A binder for this site on a SAM-dependent methyltransferase from Verrucomicrobiales has to cover nonpolar side chains on a helix and neighboring strands while accommodating exposed backbone groups and charges of both signs. The starting design is a 65-residue minibinder that faces the site with two helices. All structures and binding outcomes described here are computed, not measured.

Target sequence: MSFETSKCTARRMAQGHLQKLTGTGLDIGAGDDPFRPLSGVCRAWDPKHEDGDAAELAGVANASMDYVYASHCLEHLENPAAALKRWAEVIKAGGYLYVAVPDFELYEGGQAIRNRFHKTAFSLDRPSDMTVPLYNVIELLGSTLAGGFSLRYAALCDDNYHPDLPSEVDQTRRGAVCHIEFMLQKKPINP

Starting binder sequence: MKEEAYSELRKMFQIISKNQKKATPEKLEAAFEIIEDLIERIQSDTVTPEELEEAKRRLDEIFKQ

In silico complex, binder last:
């Protein structure tokens, strides 16, 4: 068990990020470590609950959520751009999108996708390379959500990561964070 | 043209990465606003090399303070 949401809680609290994820939320790909908001409610969306395709969110109304949280879900989807667009549609004006995805270097070893369940990989530093497929996060966000969202945060997160360990070691099972986080805010409607 | 502009944007992001643990939230917000504006200009095909260089200078100034 990697507990990818829980191991980030202290840092995200200190950064002021958890304080923005309140009201009515959706936790896409919640798994065994669902997002627990400081206040309000958060609906878990998970295939284990027969909720359906995470990229389609069937039955979720447009502009119905104060936020969408998705930790380690996007990499399992064949078309991350389409998924991000759909996730963005269900968010209210002024609401937040908070996503964490494995980092290609820290998690996958930097050459190929090595987790057999991942369909895509992500980087902040490398250009997109569809032979992997590798998505540069900034390019992906620009081509998908530009004009509709403000970028509030994007960073490589490496809490407790030890670069001296062999690259074969899955450090996420030892409490390390090996992922990219980004937070966007849907632009408010202006008169 | 977009690829070369995104290459420069990635270099600017490295500046943010080097400073993110030491910077105040206000400085990081200002830096991400610069990045967001450039992303929008790259996607609308209106960015110039001069604008990219000016954005880099603004980023350096933010983290110099």
């Amino acid at each position: 068990m990697s507990f990818e949401t829980s191991k980030c809680t202290a840092r995200r609290m200190a950064q002021g990020h958890l304080q923005k994820l309140t009201g009515t939320g959706l936790d896409i790909g919640a798994g065994d470590d669902p997002f627990r908001p400081l206040s309000g409610v958060c609906r878990a969306w998970d295939p284990k609950h027969e909720d359906g395709d995470a990229a389609e969110l069937a039955g979720v109304a447009n502009a119905s959520m104060d936020y969408v949280y998705a930790s380690h879900c996007l990499e399992h989807l064949e078309n991350p751009a389409a998924a991000l667009k759909r996730w963005a549609e269900v968010i209210k004006a002024g609401g937040y999108l908070y996503v964490a995805v494995p980092d290609f270097e820290l998690y996958e070893g930097g050459q190929a996708i090595r987790n057999r369940f991942h369909k895509t990989a992500f980087s902040l530093d490398r250009p997109s390379d569809m032979t992997v497929p590798l998505y540069n996060v900034i390019e992906l966000l620009g081509s998908t959500l530009a004009g509709g969202f403000s970028l509030r945060y994007a960073a490589l997160c490496d809490d407790n990561y030890h670069p001296d360990l062999p690259s074969e070691v899955d450090q996420t099972r030892r409490g390390a964070v090996c992922h990219i986080e980004f937070m966007l805010q849907k632009k408010p409607i202006n008169p | 043209m977009k690829e070369e502009a995104y290459s420069e944007l990635r270099k600017m992001f490295q500046i943010i990465s080097k400073n993110q643990k030491k910077a105040t939230p206000e400085k990081l917000e200002a830096a991400f606003e610069i990045i967001e504006d450039l992303i929008e200009r790259i996607q609308s095909d209106t960015v110039t090399p001069e604008e990219l260089e000016e954005a880099k200078r603004r980023l350096d100034e933010i983290f110099k303070q």

Each design is made from, and compared with, the best one so far, called the reference. Edits always refer to binder residues.

## Design 1: positions 10, 21 and 43

R10→E + K21→I + Q43→K comes out far behind the starting design in the prediction. In the reference, helix 1 forms salt bridges from R10 to target E139 and from K21 to target D158, while Q43 on helix 2 rests against target G142 and S143. The edits reverse the first charge and remove the second, and the variant cannot be placed reliably. Lost charge pairing is a plausible cause, though no single edit can be blamed.

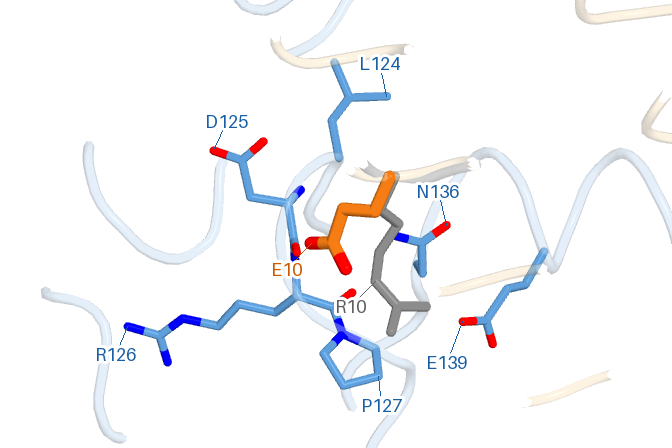
R10→E, with the variant overlaid on the reference pose, shows the old side chain in gray, the new one in orange and target residues including P127 and E139 in blue. In every panel, a dashed line is a polar contact in that particular model; the text goes by what most predictions agree on, which may be fewer bonds.

## Design 2: position 32

With F32→Y, predicted binding is weaker. F32, on helix 2, lies across the target strand from L151 to A154. Tyrosine keeps that footprint and adds a hydrogen bond to the backbone of A154, so the contacts do not explain the setback. Taking a hydroxyl out of water may cost more than the new bond repays here.

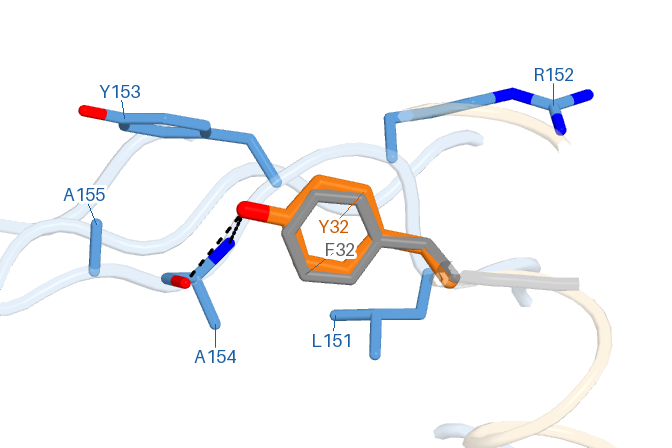
F32→Y is shown with target residues L151 to A155.

## Design 3: position 32

F32→R is computed to be strongly unfavorable. The ring that covered target L151 to A154 gives way to a flexible, charged chain, and no dependable binding geometry emerges. Arginine probably suits this patch poorly because it covers less nonpolar surface and brings a positive charge toward target R152.

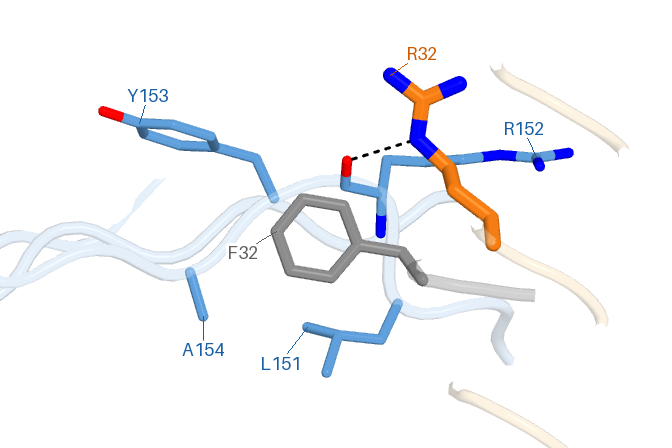
F32→R is shown beside target L151, R152, Y153 and A154.

## Design 4: positions 10, 13 and 35

Predicted binding is much weaker with R10→E + F13→Y + I35→W. In the reference, F13 on helix 1 sits among target L124, I138 and A154, and I35 on helix 2 touches target L151. The variant's placement is uncertain. Added polarity and bulk could disturb these nonpolar contacts, but the charge reversal near target E139 could also account for the result.

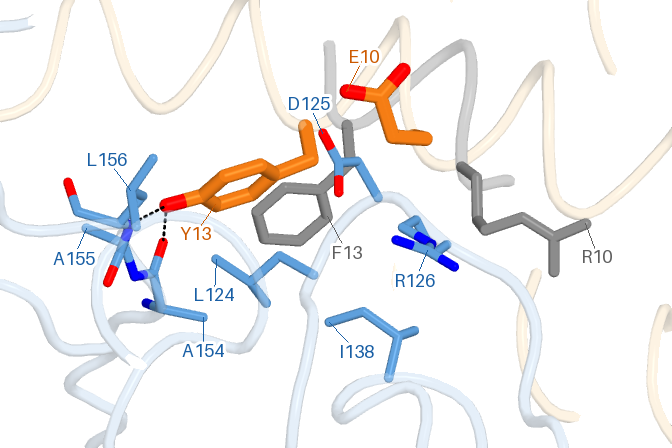
F13→Y and R10→E are shown with target residues including L124, D125, I138 and A154.

## Design 5: positions 20, 21 and 39

Q20→M + K21→R + I39→L comes out behind in the prediction. Like the glutamine, M20 only grazes the target strand, and R21 preserves the salt bridge to target D158. L39 still meets target I138 but no longer G142. Binder Y6 also loses target I138, and binder E36 loses its hydrogen bond to the backbone of target L151. The altered branching at 39 may loosen the fit, although that edit is not isolated.

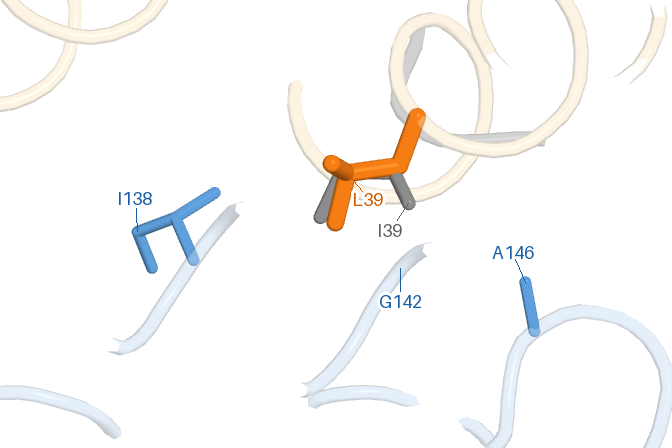
I39→L is shown against target I138, G142 and A146.

## Design 6: position 43

Q43→N is computed to be unfavorable. Glutamine lies against G142 and S143 on the target helix. The shorter asparagine trades that contact for a hydrogen bond to the G142 backbone, and binder Q20 gains one to the backbone of target L156. The surface covered by the longer side chain appears to be worth more than these bonds.

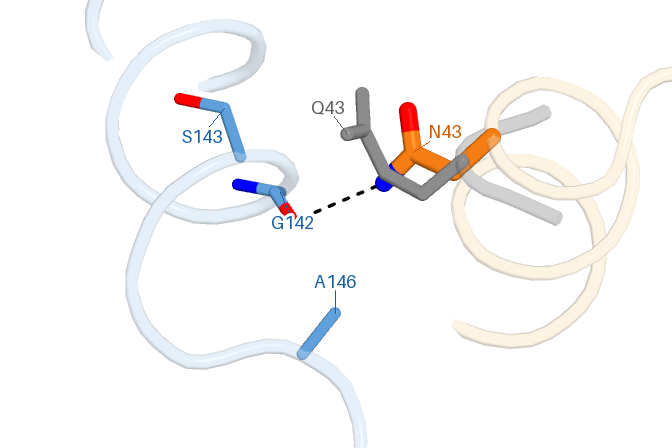
Q43→N is shown next to target G142, S143 and A146.

## Design 7: position 32

F32→W gives weaker predicted binding. Tryptophan still covers target L151 to A154 and adds a hydrogen bond to the R152 backbone, but the binder shifts. Its R10 leaves target P127 and E139 and pairs with D125 instead, while its E3 moves from near E139 to P127. The larger ring seems to fit only by displacing the rest of the interface.

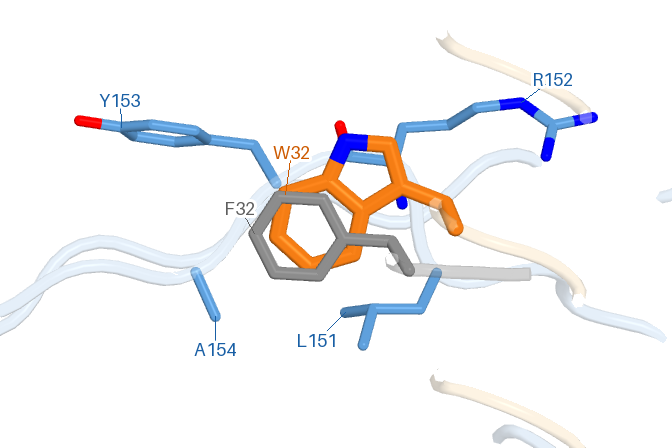
F32→W is shown over the target strand from L151 to A154.

## Design 8: position 36

E36→K falls far behind in the prediction. On helix 2, E36 touches target S150, accepts a hydrogen bond from the L151 backbone and pairs with K187. Lysine keeps only the S150 contact, and binder Y6 and I35 lose touch with target I138 and L151, respectively. A positive side chain is probably unwelcome so near K187.

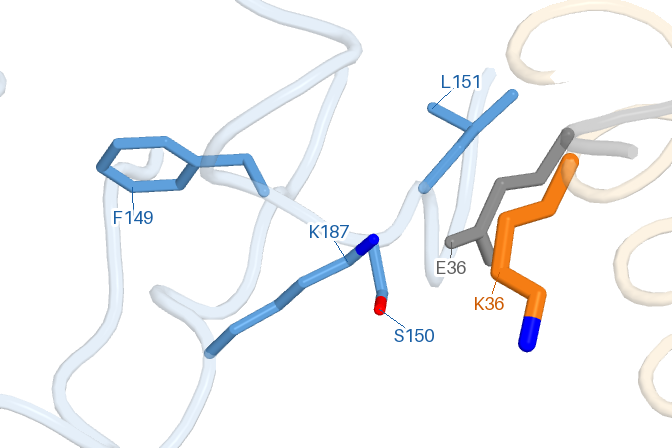
E36→K is shown with target F149, S150, L151 and K187.

## Design 9: positions 13, 32 and 35

For F13→E + F32→Y + I35→V, predicted binding is much weaker. No reliable arrangement of the complex is found. Glutamate puts a charge where F13 met nonpolar target L124, I138 and A154, and valine shortens the side chain that reached target L151. Burying that charge would be costly, but its effect cannot be separated from the others, and F32→Y is already unfavorable alone.

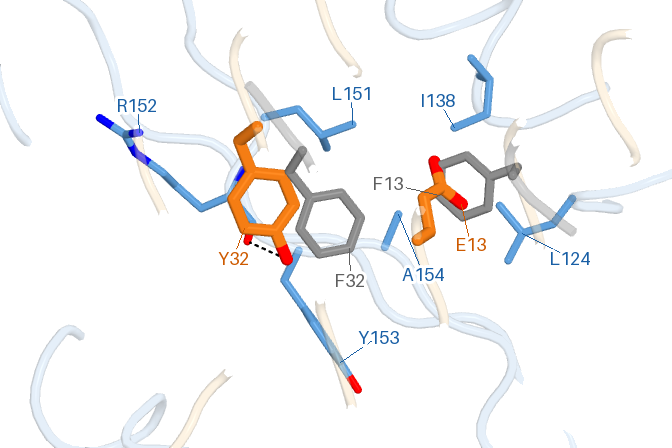
F32→Y and F13→E are shown with target L124, I138 and L151 to A154.

## Design 10: position 36

E36→R is computed to be very unfavorable. As with lysine, contact with target S150 survives while the L151 hydrogen bond and K187 salt bridge disappear. Binder F13 also lets go of target L124, and binder I35 of L151. The similar behavior of both basic residues points to positive charge as a problem here.

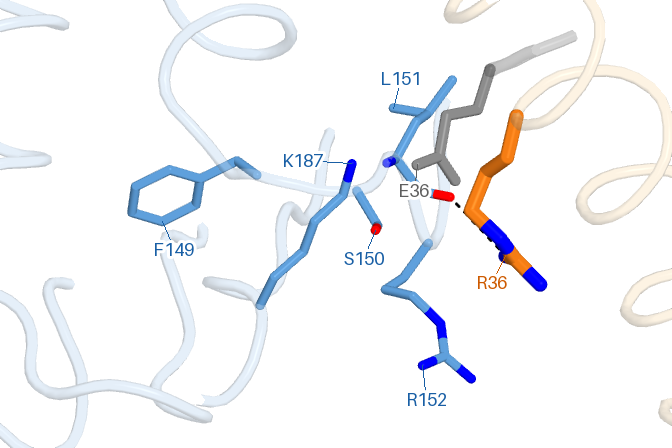
E36→R is shown near target S150, L151, R152 and K187.

## Design 11: position 40

E40→D comes out ahead in the prediction. On helix 2, the shorter acid keeps the salt bridge to target K187 and adds a hydrogen bond to the backbone of G147 in a target loop. Binder R10 also gains contact with target N136. Aspartate likely holds its carboxylate where it can serve both the lysine and the loop. This design becomes the reference.

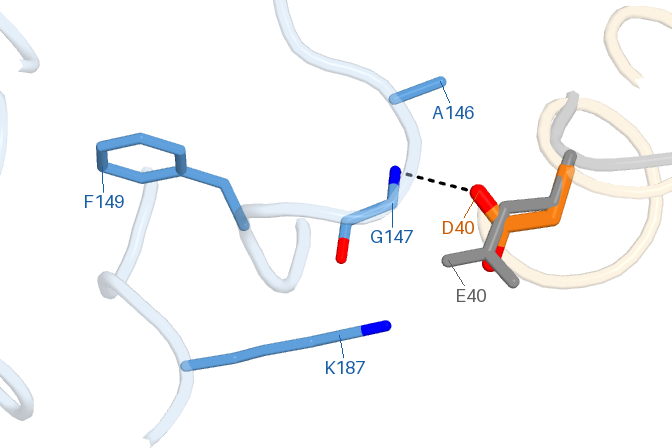
E40→D is shown with target A146, G147, F149 and K187.

## Design 12: position 10

With R10→E, predicted binding is far weaker than for the new reference. Arginine lies against target P127 and N136, whereas the glutamate variant has no trustworthy pose. Target D125 and E139 are both nearby, so repulsion between acids is a reasonable inference. This edit alone might have been enough to sink designs 1 and 4.

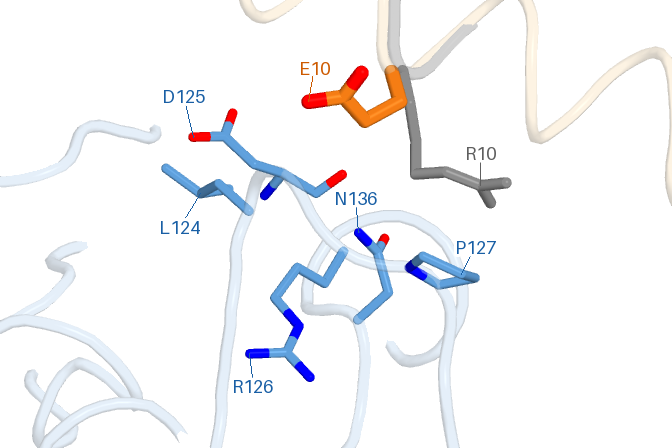
R10→E, with the variant overlaid on the reference pose, is shown beside target L124 to P127 and N136.

## Design 13: positions 3, 20 and 36

E3→K + Q20→R + E36→D is computed to be favorable. At position 3, an acid close to target E139 becomes a lysine with no lasting target contact, which may relieve repulsion. R20 hydrogen-bonds to the backbone of target L156, where Q20 used A154. D36 gives up the salt bridge to target K187 but keeps the L151 backbone bond and adds one to S150.

Binder F13 and F32 lose target L124 and L151, respectively, so the gain comes with some losses and cannot be assigned to one edit. All three edits are carried forward in the reference.

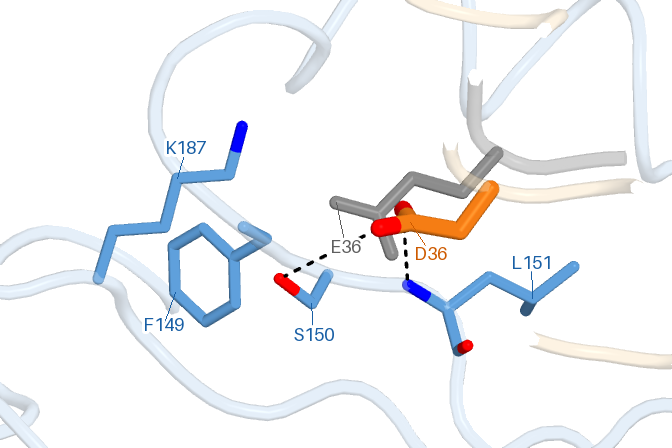
E36→D is shown beside target F149, S150, L151 and K187.

## Design 14: positions 10, 32 and 36

Predicted binding is stronger with R10→I + F32→Y + D36→G. I10 gives up arginine's salt bridge to target E139 and its contacts with R126 and P127, settling against D125, N136 and E139. Y32 reaches target L151 and hydrogen-bonds to the A154 backbone. G36 loses the aspartate's hydrogen bonds and only brushes L151, while binder F13 and I35 regain target L124 and L151.

Removing the side chain at 36 may let the nonpolar residues seat better. F32→Y was unfavorable alone, so it either benefits from the new surroundings or is carried by the other edits. The reference now includes all three.

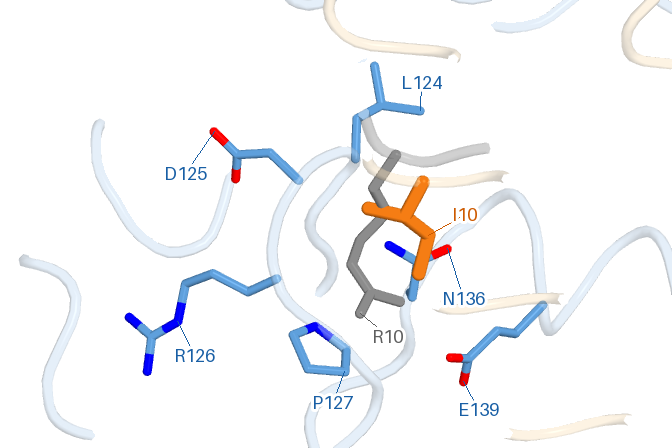
R10→I is shown among target L124 to P127, N136 and E139.

## Design 15: positions 9, 20 and 32

L9→I + R20→V + Y32→I lands far behind in the prediction. On helix 1, I9 scarcely reaches target I138, which leucine contacted well. V20 loses arginine's contact with target A155 and its bond to the L156 backbone. I32 covers target L151 to Y153 but misses A154, and binder I35 loses L151. Each new side chain reaches less of the target, which probably adds up.

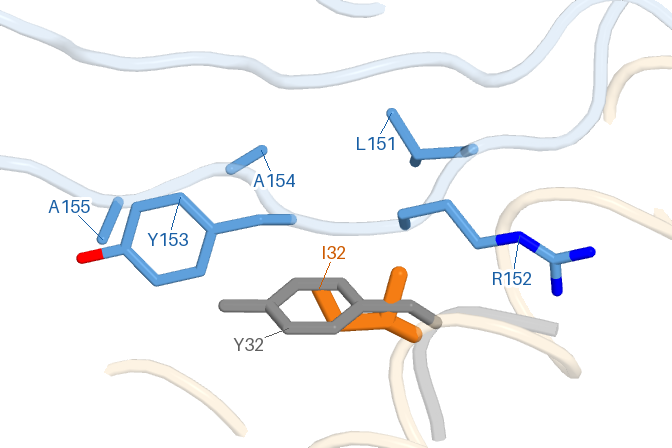
Y32→I is shown along target L151 to A155.

## Design 16: positions 6, 10 and 32

Y6→F + I10→M + Y32→V is computed to be strongly unfavorable. F6 keeps the tyrosine's contacts with target I138 and E139. M10 retains target N136 but exchanges D125 and E139 for P127. V32 loses both the contact and the hydrogen bond with target A154, and binder I35 again loses L151. Binder R20 trades target A155 for a salt bridge to D158. The parallel with design 15 suggests that 32 needs a ring's reach, though neither design isolates it.

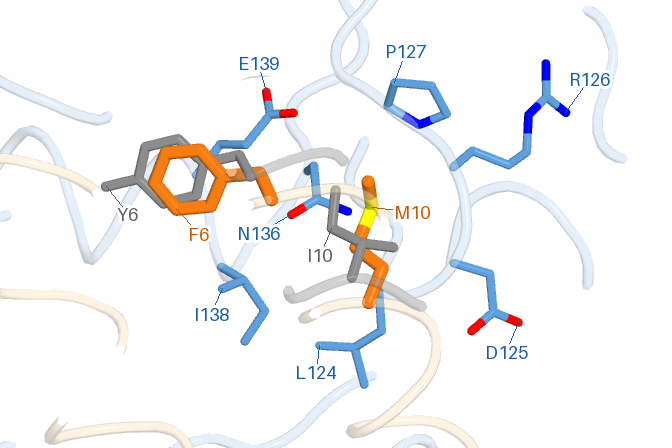
I10→M and Y6→F are shown with target residues including D125, P127, N136, I138 and E139.

## Design 17: position 32

Y32→W makes predicted binding much weaker. Tryptophan keeps the hydrogen bond to the backbone of target A154 but loses L151. Binder R20 swaps target A155 for a salt bridge to D158, and binder Q14 gains contact with target D125. As in design 7, the bulkier ring rearranges distant contacts, suggesting that it is too large for this seat.

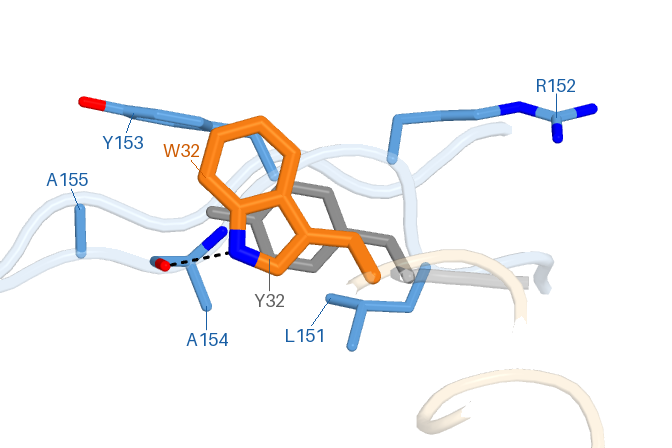
Y32→W is shown against target L151 to A155.

## What the target asks of a binder

Design 14 is the best overall, with a confidently modelled interface and much stronger predicted binding than the start. It carries E3→K + R10→I + Q20→R + F32→Y + E36→G + E40→D.

Final binder sequence: MKKEAYSELIKMFQIISKNRKKATPEKLEAAYEIIGDLIDRIQSDTVTPEELEEAKRRLDEIFKQ

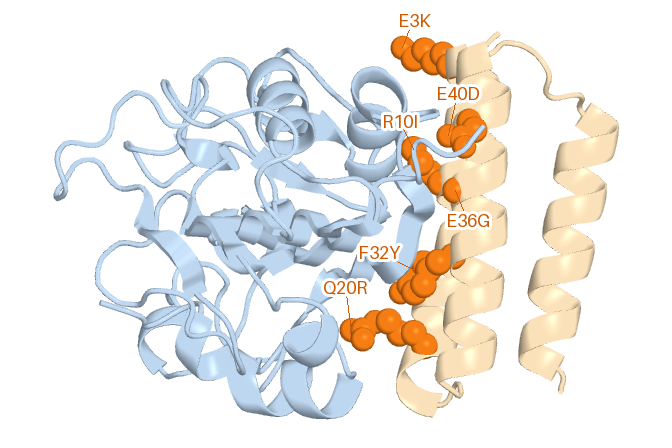
The whole final complex is shown with the target in pale blue, the binder in pale orange and side chains that differ from the start as orange spheres.

The predictions favor a nonpolar center. Binder Y6, L9, F13 and I39 gather around target I138, while I35 covers L151. Position 32 does best with a single aromatic ring spanning target L151 to A154, phenylalanine in the starting context and tyrosine in the final one.

At the edges, they favor a short acid at binder position 40 for target G147 and K187, and glutamine over asparagine at 43. The best design also has K21 paired with target D158 and R20 bonded to the L156 backbone, although neither is tested alone. In the combinations tried, isoleucine at 10 and glycine at 36 show that the original salt bridges there are dispensable.

The predictions argue against glutamate at 10, positive charge at 36, and arginine or tryptophan at 32, and less directly against small aliphatic residues at 32. They also caution against judging an edit by an added hydrogen bond, since several designs gain one and still fall behind.